# A nanobody against a Thermus nucleotidyl transferase domain protein

The surface this nanobody covers is a helical face, along with a neighbouring strand and loop, on a polymerase nucleotidyl transferase domain-containing protein from Thermus. All structures and binding outcomes here are predictions, with no laboratory measurement behind them.

Target: MTREEALAKLTSPEVRSLMERHQVRRLHLVGSHARGEAGEGSDLDLLVEFFPMSPEQHAAAYLGLLLDLEAILGCPVDLLEAGAVVNPFLQESLLRDRQEVYAA

Starting nanobody: EVQLVESGGGLVEAGGSLRLSCVASGLTSSILIMAWFRQVPGQEREFVSHIITRGGKTYYADSVKGRFTISRDNAKNAMYLQMNELKPDDTAVYYCAATTYIGISGGLGDPYQFWGQGTQVTVSS

Backbone model:
Amino acid sequence: MTREEALAKLTSPEVRSLMERHQVRRLHLVGSHARGEAGEGSDLDLLVEFFPMSPEQHAAAYLGLLLDLEAILGCPVDLLEAGAVVNPFLQESLLRDRQEVYAA
Amino acid sequence: EVQLVESGGGLVEAGGSLRLSCVASGLTSSILIMAWFRQVPGQEREFVSHIITRGGKTYYADSVKGRFTISRDNAKNAMYLQMNELKPDDTAVYYCAATTYIGISGGLGDPYQFWGQGTQVTVSS
């Protein structure tokens, strides 16, 4: 799927509903799709920020969002969380390439 | 199927430190979250910390925040809990737990399907 196709799917009403259900503050498209370099069969790389929540809520939100996104998008999703990336080279790449697709 | 084995428990004086290890084996590539829980006999298990395997996001119970650090070594399929500034109230059996992508059959209310046997931590005053 192309960058434009990914953005169209990720900004759909269905995905917006998922963001609200799982208490997502922000969602960005990152990686090869964000750069327009995705090959066929590439995973969709997403960077998520949740609103503050309890540990139990966080586990449920992460797992639920991952499963629901894969069901709607029909492709594997690699779901990373903002603020967890400690590798400075990866962090710089994510910030450089990211494309916002949702903000609460 | 995933098997989890904890180690590193023991007796330590208050203010001391311990490092717990949890080694996973079996279908480990499907693990999404690894966690530490603890239990005092006669009480419910208490959440301590978890780590998301993709990207390494960590989360801590308020009672241990700032004193405990969870970390993971993907190459070894191992998770660690560095416990500093230990208090008598930290005395418990510590359990490693995991959730897998394939094994999310327990529903979103109880995400952890796999548990270790536990390791005893005793903090003397």
């Amino acid at each position: 799927m192309t960058r434009e196709e990914a953005l169209a799917k990720l900004t759909s009403p269905e995905v917006r509903s998922l963001m609200e259900r799982h208490q997502v503050r922000r969602l960005h498209l990152v990686g090869s799709h964000a750069r327009g370099e995705a090959g066929e069969g590439s995973d969709l790389d997403l960077l998520v920020e949740f609103f503050p929540m309890s540990p139990e809520q966080h586990a449920a939100a992460y797992l639920g969002l991952l499963l629901d996104l894969e069901a709607i998008l029909g492709c594997p999703v690699d779901l990373l969380e903002a603020g967890a990336v400690v590798n400075p080279f990866l962090q710089e790449s994510l910030l450089r390439d990211r494309q916002e697709v949702y903000a609460a | 199927e995933v098997q989890l084995v904890e180690s590193g428990g023991g007796l330590v004086e208050a203010g001391g430190s311990l490092r717990l290890s949890c080694v996973a084996s079996g279908l480990t590539s499907s693990i999404l979250i690894m966690a530490w829980f603890r239990q005092v006999p006669g009480q419910e298990r208490e959440f301590v910390s978890h780590i998301i395997t993709r990207g390494g996001k960590t989360y801590y119970a308020d009672s241990v925040k700032g004193r405990f650090t969870i970390s993971r070594d993907n190459a070894k399929n191992a998770m660690y809990l560095q416990m500093n500034e230990l208090k008598p109230d930290d005395t418990a059996v510590y359990y490693c737990a995991a959730t897998t992508y394939i094994g999310i059959s327990g529903g979103l209310g109880d995400p952890y399907q796999f548990w270790g046997q536990g390791t005893q931590v005793t903090v003397s005053s």

Numbering runs sequentially along each chain and follows no antibody scheme. Mutations are always in the binder, and the residues they are said to contact belong to the target. Each design is made from, and compared with, the best so far, called the parent.

## CDR1 and CDR2

Q: Binder Leu32 rests against target Leu63 and Leu66, Ile52 lies on His58 and Tyr62, and Arg54 hydrogen-bonds to the Val77 backbone. What does p.Leu32Val + p.Ile52Ser + p.Arg54Ile do?

A: It brings a large predicted loss, and no reliable placement emerges. Shortening both hydrophobic side chains probably loosens the packing, while isoleucine cannot supply arginine's side-chain hydrogen bond.

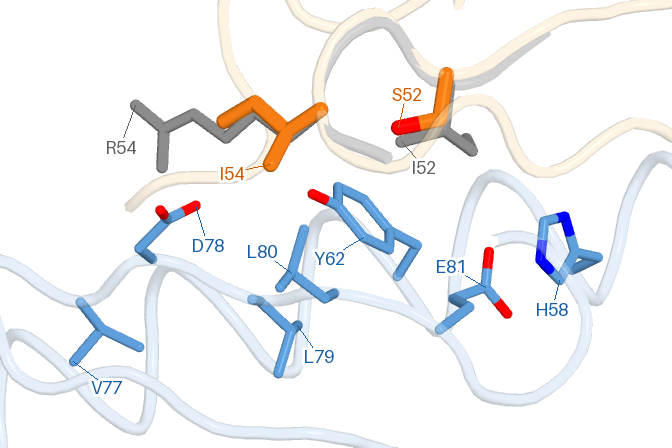
p.Arg54Ile and p.Ile52Ser on the parent's pose near target His58, Tyr62 and Val77, with old side chains gray, new ones orange and target residues blue. Only one of the repeated predictions is pictured each time, with dashes for its possible hydrogen bonds; some don't hold up in repeat predictions, and the text doesn't count them.

Q: Binder Ile33 covers target Ala59 and Leu63. His50 touches Pro55, His58 and Ala59, hydrogen-bonding to His58, and Ile52 meets His58 and Tyr62. How does p.Ile33Val + p.His50Thr + p.Ile52His fare?

A: It ranks far lower, with an uncertain pose. Threonine may be too short to reach target His58, and histidine at 52 adds polarity to a hydrophobic contact.

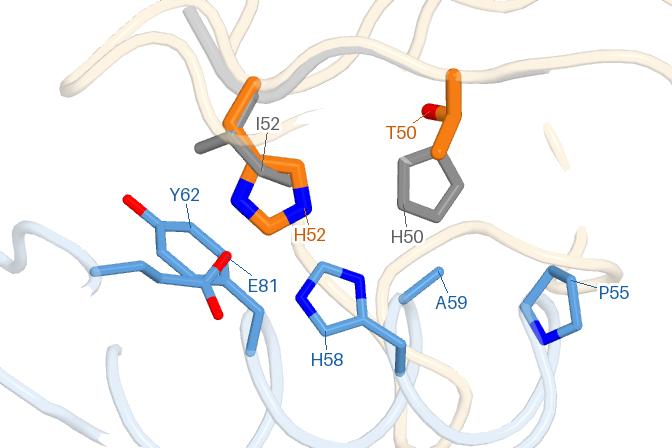
p.His50Thr and p.Ile52His on the parent's pose, beside target Pro55, His58 and Tyr62.

## Along the helical face

Q: Binder Ile33 touches target Ala59 and Leu63, and Leu108 touches Leu63 and Gly64. Tyr101 lies against Leu66 and Glu70, hydrogen-bonding to the latter. What follows from p.Ile33Asn + p.Tyr101Pro + p.Leu108Met?

A: The predicted effect is negative, and the binding mode is unresolved. Asparagine is a polar partner for a greasy patch, and proline lacks tyrosine's reach and hydroxyl, so either could contribute.

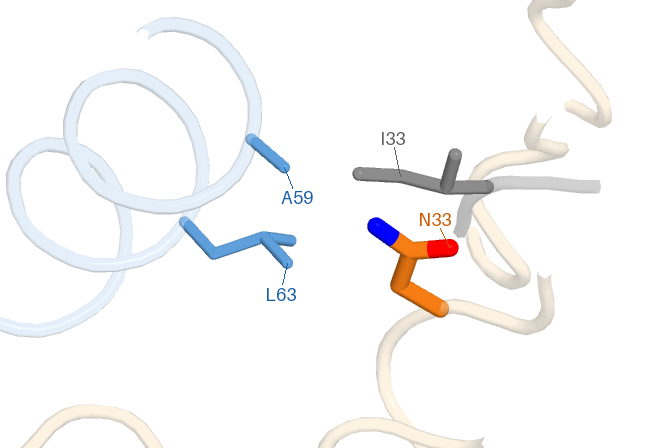
p.Ile33Asn beside target Ala59 and Leu63.

Q: Binder Gly55 grazes target Leu80, Ala84 and Val85, Tyr59 rests on Pro55 and His58, and Tyr112 just reaches Ala59. What about p.Gly55Leu + p.Tyr59Trp + p.Tyr112Trp?

A: This design is predicted to impair binding and yields no dependable pose. Every mutation adds bulk, so crowding is plausible, although it cannot be assigned to one position.

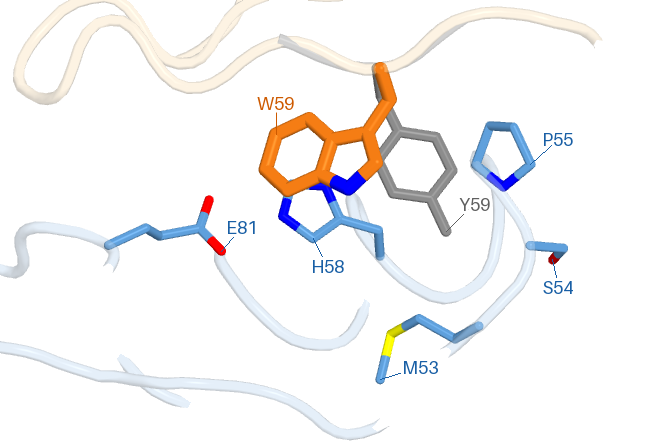
p.Tyr59Trp on the parent's pose, near target Pro55, His58 and Glu81.

Q: Binder Ile52 contacts target His58 and Tyr62, Tyr59 contacts Pro55 and His58, and Tyr101 meets Leu66 and hydrogen-bonds to Glu70. Where does p.Ile52Met + p.Tyr59Trp + p.Tyr101Arg rank?

A: It ranks higher and becomes the parent. Met52 and Trp59 keep their predecessors' partners, while Arg101 forms a salt bridge with target Glu70 and a hydrogen bond to the Val77 backbone. Binder Leu32 trades Leu63 for Tyr62, Ile33 loses Leu63, and His50 leaves Ala59, against which Pro111 and Tyr112 now settle. The charge pair may help, but the mutations share the credit. Trp59 is evidently tolerable here, which casts suspicion on its companions in the previous design.

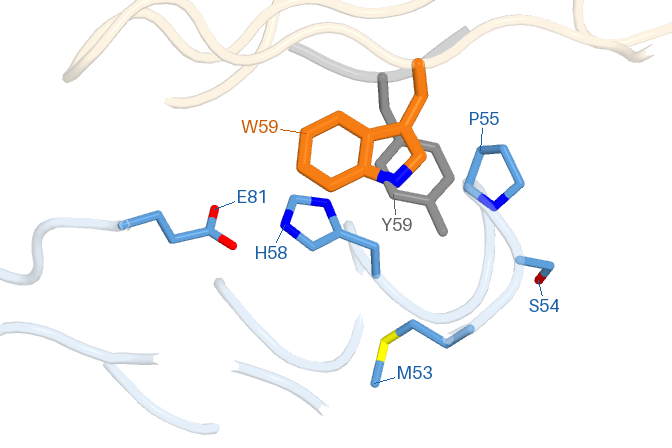
p.Tyr59Trp beside target Pro55, His58 and Glu81.

Q: In the parent, Trp59 covers target Pro55 and His58, Pro111 touches Ala59 and Ala60, and Tyr112 touches Ala59. What is expected of p.Trp59Gly + p.Pro111Met + p.Tyr112Thr?

A: A large loss is predicted, with no trustworthy model of the complex. Removing the aromatic side chain at 59 probably uncovers target Pro55 and His58, and the CDR3 mutations may add to the cost.

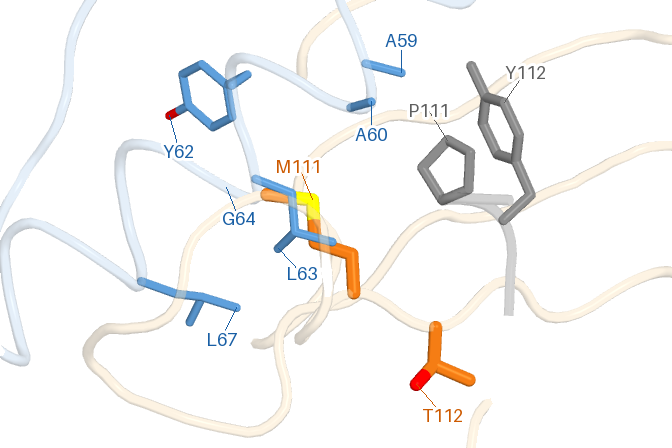
p.Pro111Met and p.Tyr112Thr on the parent's pose, near target Ala59, Ala60 and Leu63.

Q: Binder Leu32 now lies on target Tyr62 and Leu66, and Ile33 on Ala59. Arg54 forms a salt bridge with Asp78 and leans on Leu80. What does p.Leu32Ala + p.Ile33Met + p.Arg54Tyr change?

A: The predicted effect is negative. The binder shifts, leaving Ala32 only brushing target Leu63, Met33 against Leu63 and Tyr54 against Leu66. The backbones of binder Gly55 and Gly56 gain hydrogen bonds to Glu81 and Tyr62 respectively, and His50 regains Ala59 as Tyr112 loses it. These additions apparently fail to repay the lost salt bridge and leucine packing.

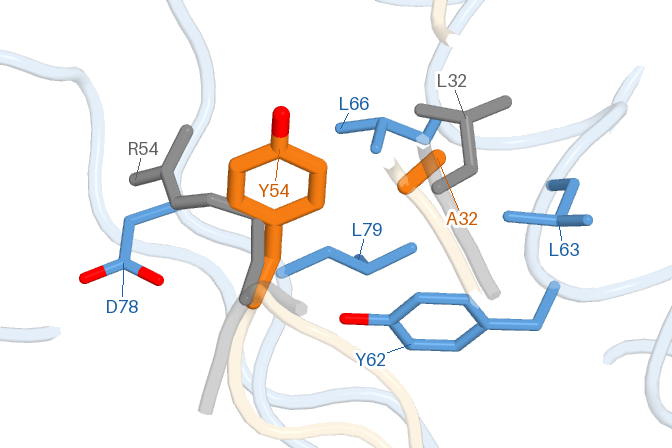
p.Arg54Tyr and p.Leu32Ala near target Tyr62, Leu63, Leu66 and Asp78, with the parent laid onto the new pose.

Q: Binder Leu32 touches target Tyr62 and Leu66, Arg101 engages Glu70 and the Val77 backbone, and Tyr112 touches Ala59. How does p.Leu32Phe + p.Arg101Lys + p.Tyr112Phe compare?

A: It ranks much lower, and its position on the target is unclear. Lysine keeps the charge but may not reach both of arginine's partners, and phenylalanine may be too bulky at 32.

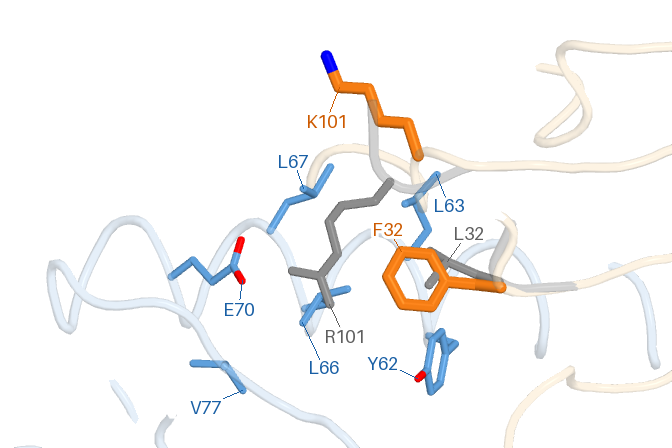
p.Arg101Lys and p.Leu32Phe on the parent's pose, near target Tyr62, Leu66, Glu70 and Val77.

Q: Binder Trp59 rests on target Pro55 and His58, Arg101 bonds to Glu70 and the Val77 backbone, and Pro111 meets Ala59 and Ala60. What comes of p.Trp59Tyr + p.Arg101Tyr + p.Pro111Thr?

A: The result is a large predicted gain, and this design becomes the parent. Tyr59 keeps the packing and adds hydrogen bonds to target His58 and Glu81. Tyr101 lies against Leu66 and Glu70, hydrogen-bonding to Glu70, while Thr111 only skims Ala59 and Leu63. Binder Leu32 and Ile33 regain Leu63, and Lys57 meets Glu81. Leu32 leaves Tyr62, and Tyr112 eases off Ala59.

Tyrosine seems to suit sites offering both a nonpolar surface and a hydrogen-bond partner. Both tyrosines were present at the start, however, so the advance over that sequence comes from Met52, Thr111 or the pair.

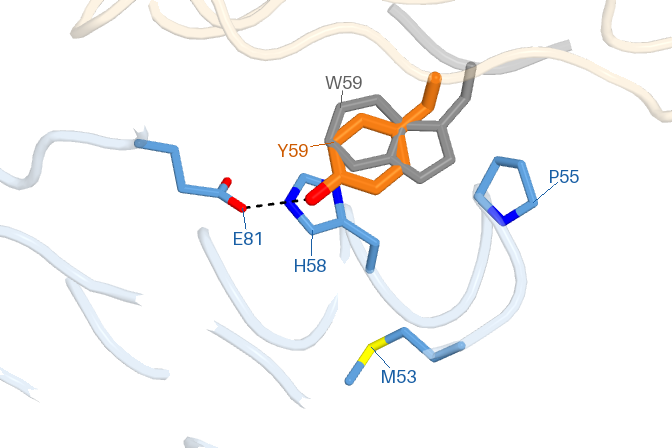
p.Trp59Tyr beside target Pro55, His58 and Glu81.

## Around target Leu63 and Leu67

Q: Binder Met52 contacts target His58 and Tyr62, while Ile104 and Leu108 both cover Leu63 and Leu67. What is the effect of p.Met52Ile + p.Ile104Val + p.Leu108Tyr?

A: It is predicted to impair binding greatly. Ile52 keeps the same partners and binder His50 gains packing with target His58 and Ala59, but Val104 reaches only Leu67 and Tyr108 makes no lasting contact. Reduced coverage of the target leucines is the likeliest explanation.

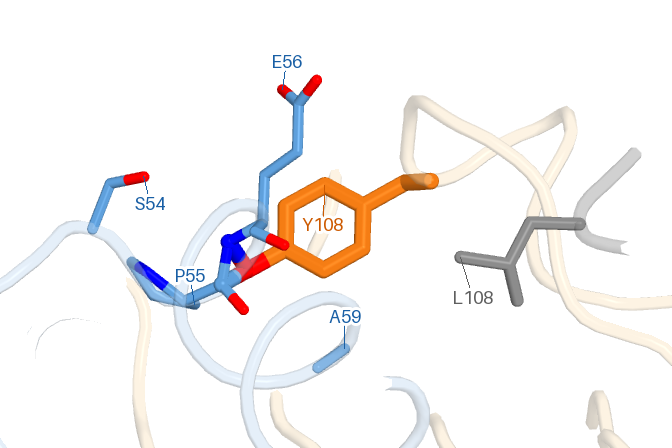
p.Leu108Tyr with target Ser54, Pro55, Glu56 and Ala59, the parent laid onto the new pose.

Q: Binder Leu32 touches target Leu63 and Leu66, and Thr99 touches Leu63. Tyr59 rests on Pro55 and His58 and hydrogen-bonds to His58 and Glu81. How does p.Leu32Ser + p.Tyr59Gly + p.Thr99Ser do?

A: The predicted effect is strongly negative, without a credible pose. Each mutation trims a contacting side chain, probably weakening both the leucine patch and the site around target His58.

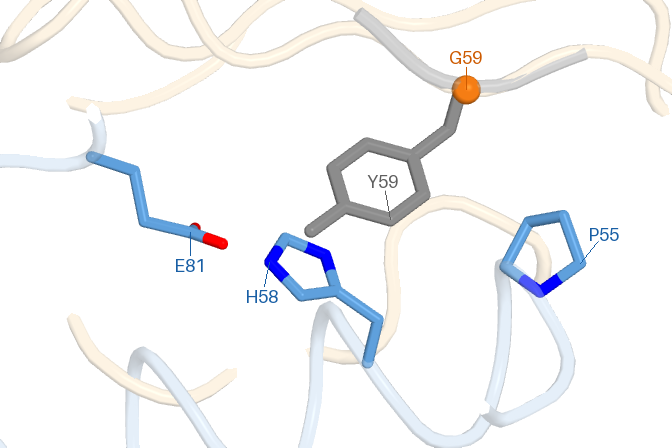
p.Tyr59Gly on the parent's pose, near target Pro55, His58 and Glu81.

Q: Binder Tyr101 contacts target Leu66 and hydrogen-bonds to Glu70, Ile104 covers Leu63 and Leu67, and Tyr112 grazes Ala59. What happens with p.Tyr101Trp + p.Ile104Trp + p.Tyr112Leu?

A: The design ranks far lower and cannot be placed reliably. The tryptophans may crowd CDR3 against the helix, and Trp101 lacks the hydroxyl that tyrosine offers target Glu70.

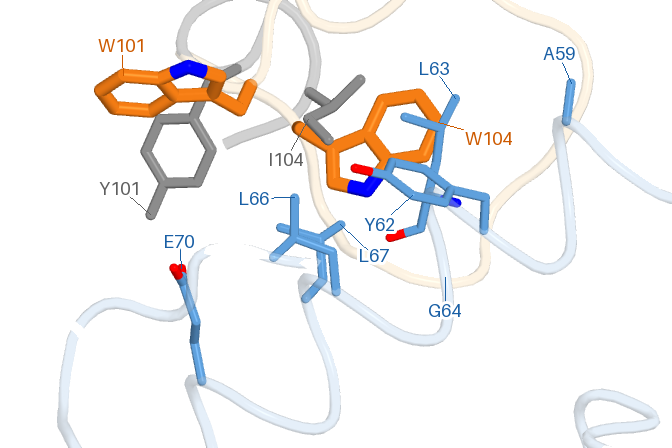
p.Ile104Trp and p.Tyr101Trp on the parent's pose, near target Leu63, Leu66, Leu67 and Glu70.

## The CDR2 turn and neighbouring loops

Q: Binder Met52 meets target His58 and Tyr62, Gly55 forms a backbone-to-backbone hydrogen bond with Gly83, and Thr111 skims Ala59 and Leu63. What does p.Met52Ile + p.Gly55Asp + p.Thr111Pro give?

A: It gives a large predicted loss and an unresolved pose. This is the starting sequence plus Asp55, so the drop may partly reflect undoing the earlier gains. Aspartate may also strain the turn or be repelled by target Glu81.

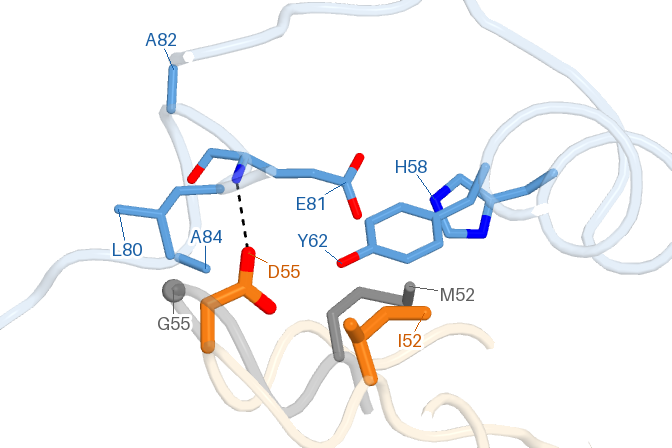
p.Met52Ile and p.Gly55Asp near target His58, Tyr62, Leu80 and Glu81.

Q: Binder Ile33 lies on target Ala59 and Leu63, Met52 on His58 and Tyr62, and Tyr101 on Leu66 and its hydrogen-bond partner Glu70. Where does p.Ile33Tyr + p.Met52Val + p.Tyr101Trp land?

A: It ranks much lower, with no convincing placement. Tyrosine may overfill the space at 33, valine may fall short at 52, and the hydroxyl at 101 is again missing.

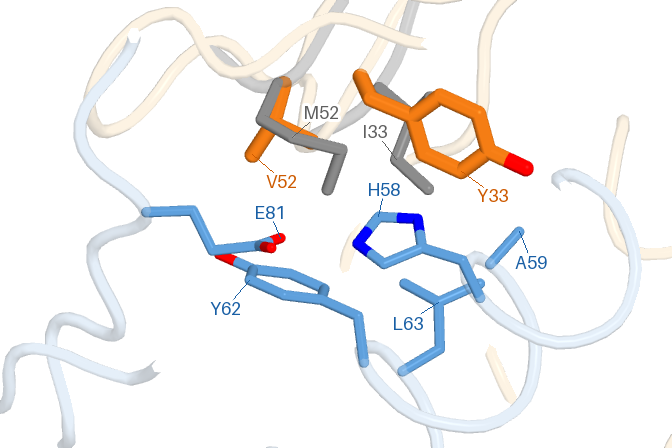
p.Ile33Tyr and p.Met52Val on the parent's pose, near target His58, Ala59, Tyr62 and Leu63.

Q: Binder Leu32 contacts target Leu63 and Leu66, Ile33 contacts Ala59 and Leu63, and Gly56 hydrogen-bonds to Glu81 backbone to backbone. What follows from p.Leu32Met + p.Ile33Tyr + p.Gly56Pro?

A: A large loss is predicted, and the binding mode is uncertain. Proline restricts the backbone and has no amide hydrogen, which could disrupt the turn. Tyr33 is also a suspect again.

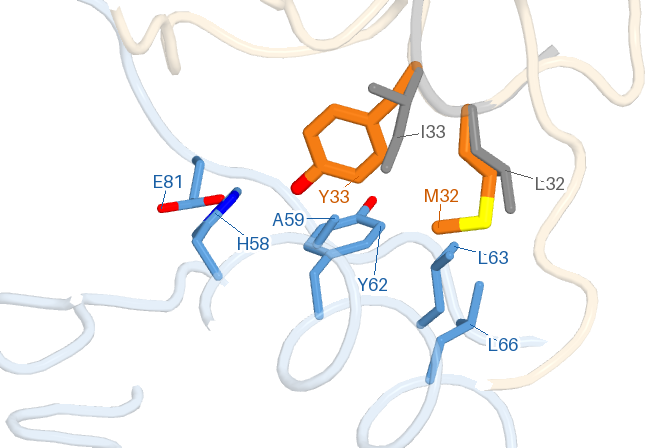
p.Ile33Tyr and p.Leu32Met on the parent's pose, near target Ala59, Leu63 and Leu66.

Q: Binder Leu32 covers target Leu63 and Leu66, Gly56 pairs with the Glu81 backbone, and Tyr101 engages Leu66 and Glu70. How does p.Leu32Arg + p.Gly56Ala + p.Tyr101Asn perform?

A: Its predicted effect is strongly negative. The binder moves, neither Arg32 nor Ala56 holds a consistent contact, and Asn101 merely grazes target Leu67, which binder Leu108 releases. A charge facing leucines, a stiffer turn and a shorter residue at 101 could all contribute.

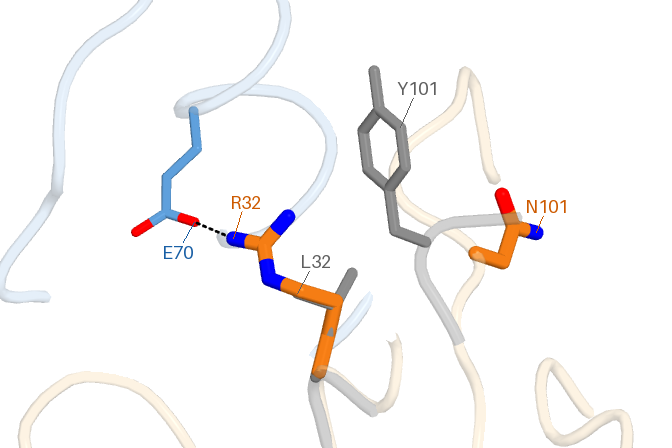
p.Leu32Arg and p.Tyr101Asn with target Glu70, the parent laid onto the new pose.

Q: Binder Ile33 touches target Ala59 and Leu63, and Ser105 brushes Leu67. Arg54 has a salt bridge to Asp78, packing against Leu80 and a backbone hydrogen bond with Glu81. What results from p.Ile33Tyr + p.Arg54Tyr + p.Ser105Trp?

A: The design is predicted to impair binding substantially, and no dependable pose appears. Tyrosine cannot form the salt bridge, and the added rings at 33 and 105 may obstruct the helix.

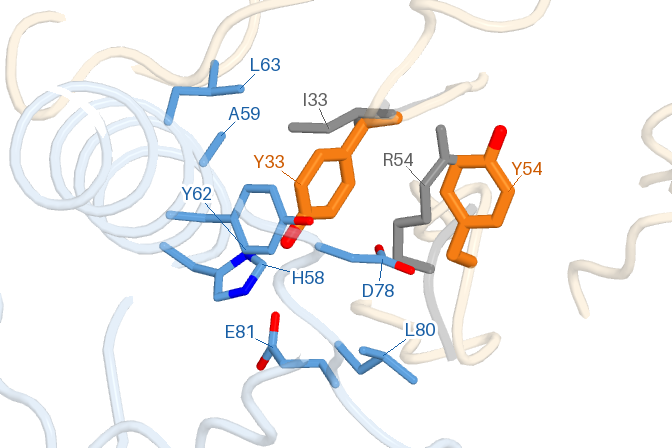
p.Arg54Tyr and p.Ile33Tyr on the parent's pose, near target Ala59, Leu63, Asp78 and Leu80.

## What the target wants from a binder

The best design is the ninth, equivalent to p.Ile52Met + p.Pro111Thr on the starting nanobody. It ranks far above the start, and its interface is predicted with confidence.

Final nanobody: EVQLVESGGGLVEAGGSLRLSCVASGLTSSILIMAWFRQVPGQEREFVSHIMTRGGKTYYADSVKGRFTISRDNAKNAMYLQMNELKPDDTAVYYCAATTYIGISGGLGDTYQFWGQGTQVTVSS

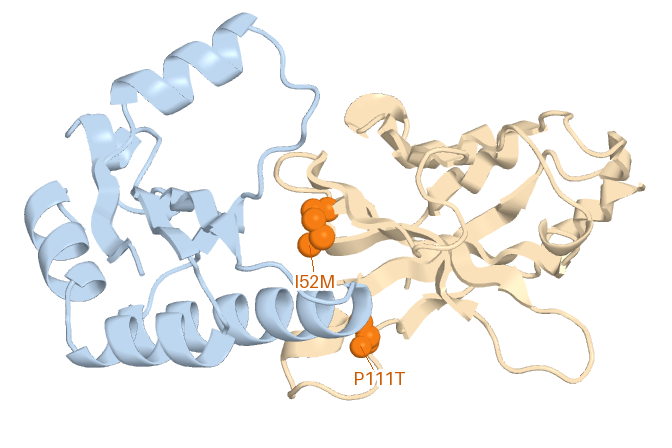
The final complex, with the target pale blue, the binder pale orange and side chains that differ from the start as orange spheres.

The predictions favor moderately sized aliphatic side chains over target Ala59, Leu63, Leu66 and Leu67, supplied by binder Leu32, Ile33, Ile104 and Leu108 with help from Thr99. At the other end of the helix, binder Phe47, His50 and Tyr59 surround target Pro55, and Met52 lies against His58 and Tyr62. Met52 is favored together with Thr111, whose light contacts do not explain a benefit.

Polar contacts frame this core. The preferred binder residues are histidine at 50 for target His58, tyrosine at 59 for His58 and Glu81, tyrosine at 101 for Glu70, and arginine at 54 for Asp78. Glycines at 55 and 56 likely let the turn, including Lys57, form backbone hydrogen bonds with target Glu81 and Gly83.

Because mutations come in groups, the warnings for individual positions are inferences. The predictions disfavor designs that shrink the hydrophobic contacts or make them polar, put large rings at binder 32, 33, 104 or 108, strip the aromatic side chain from 59, or replace Arg54 or the glycines of the turn.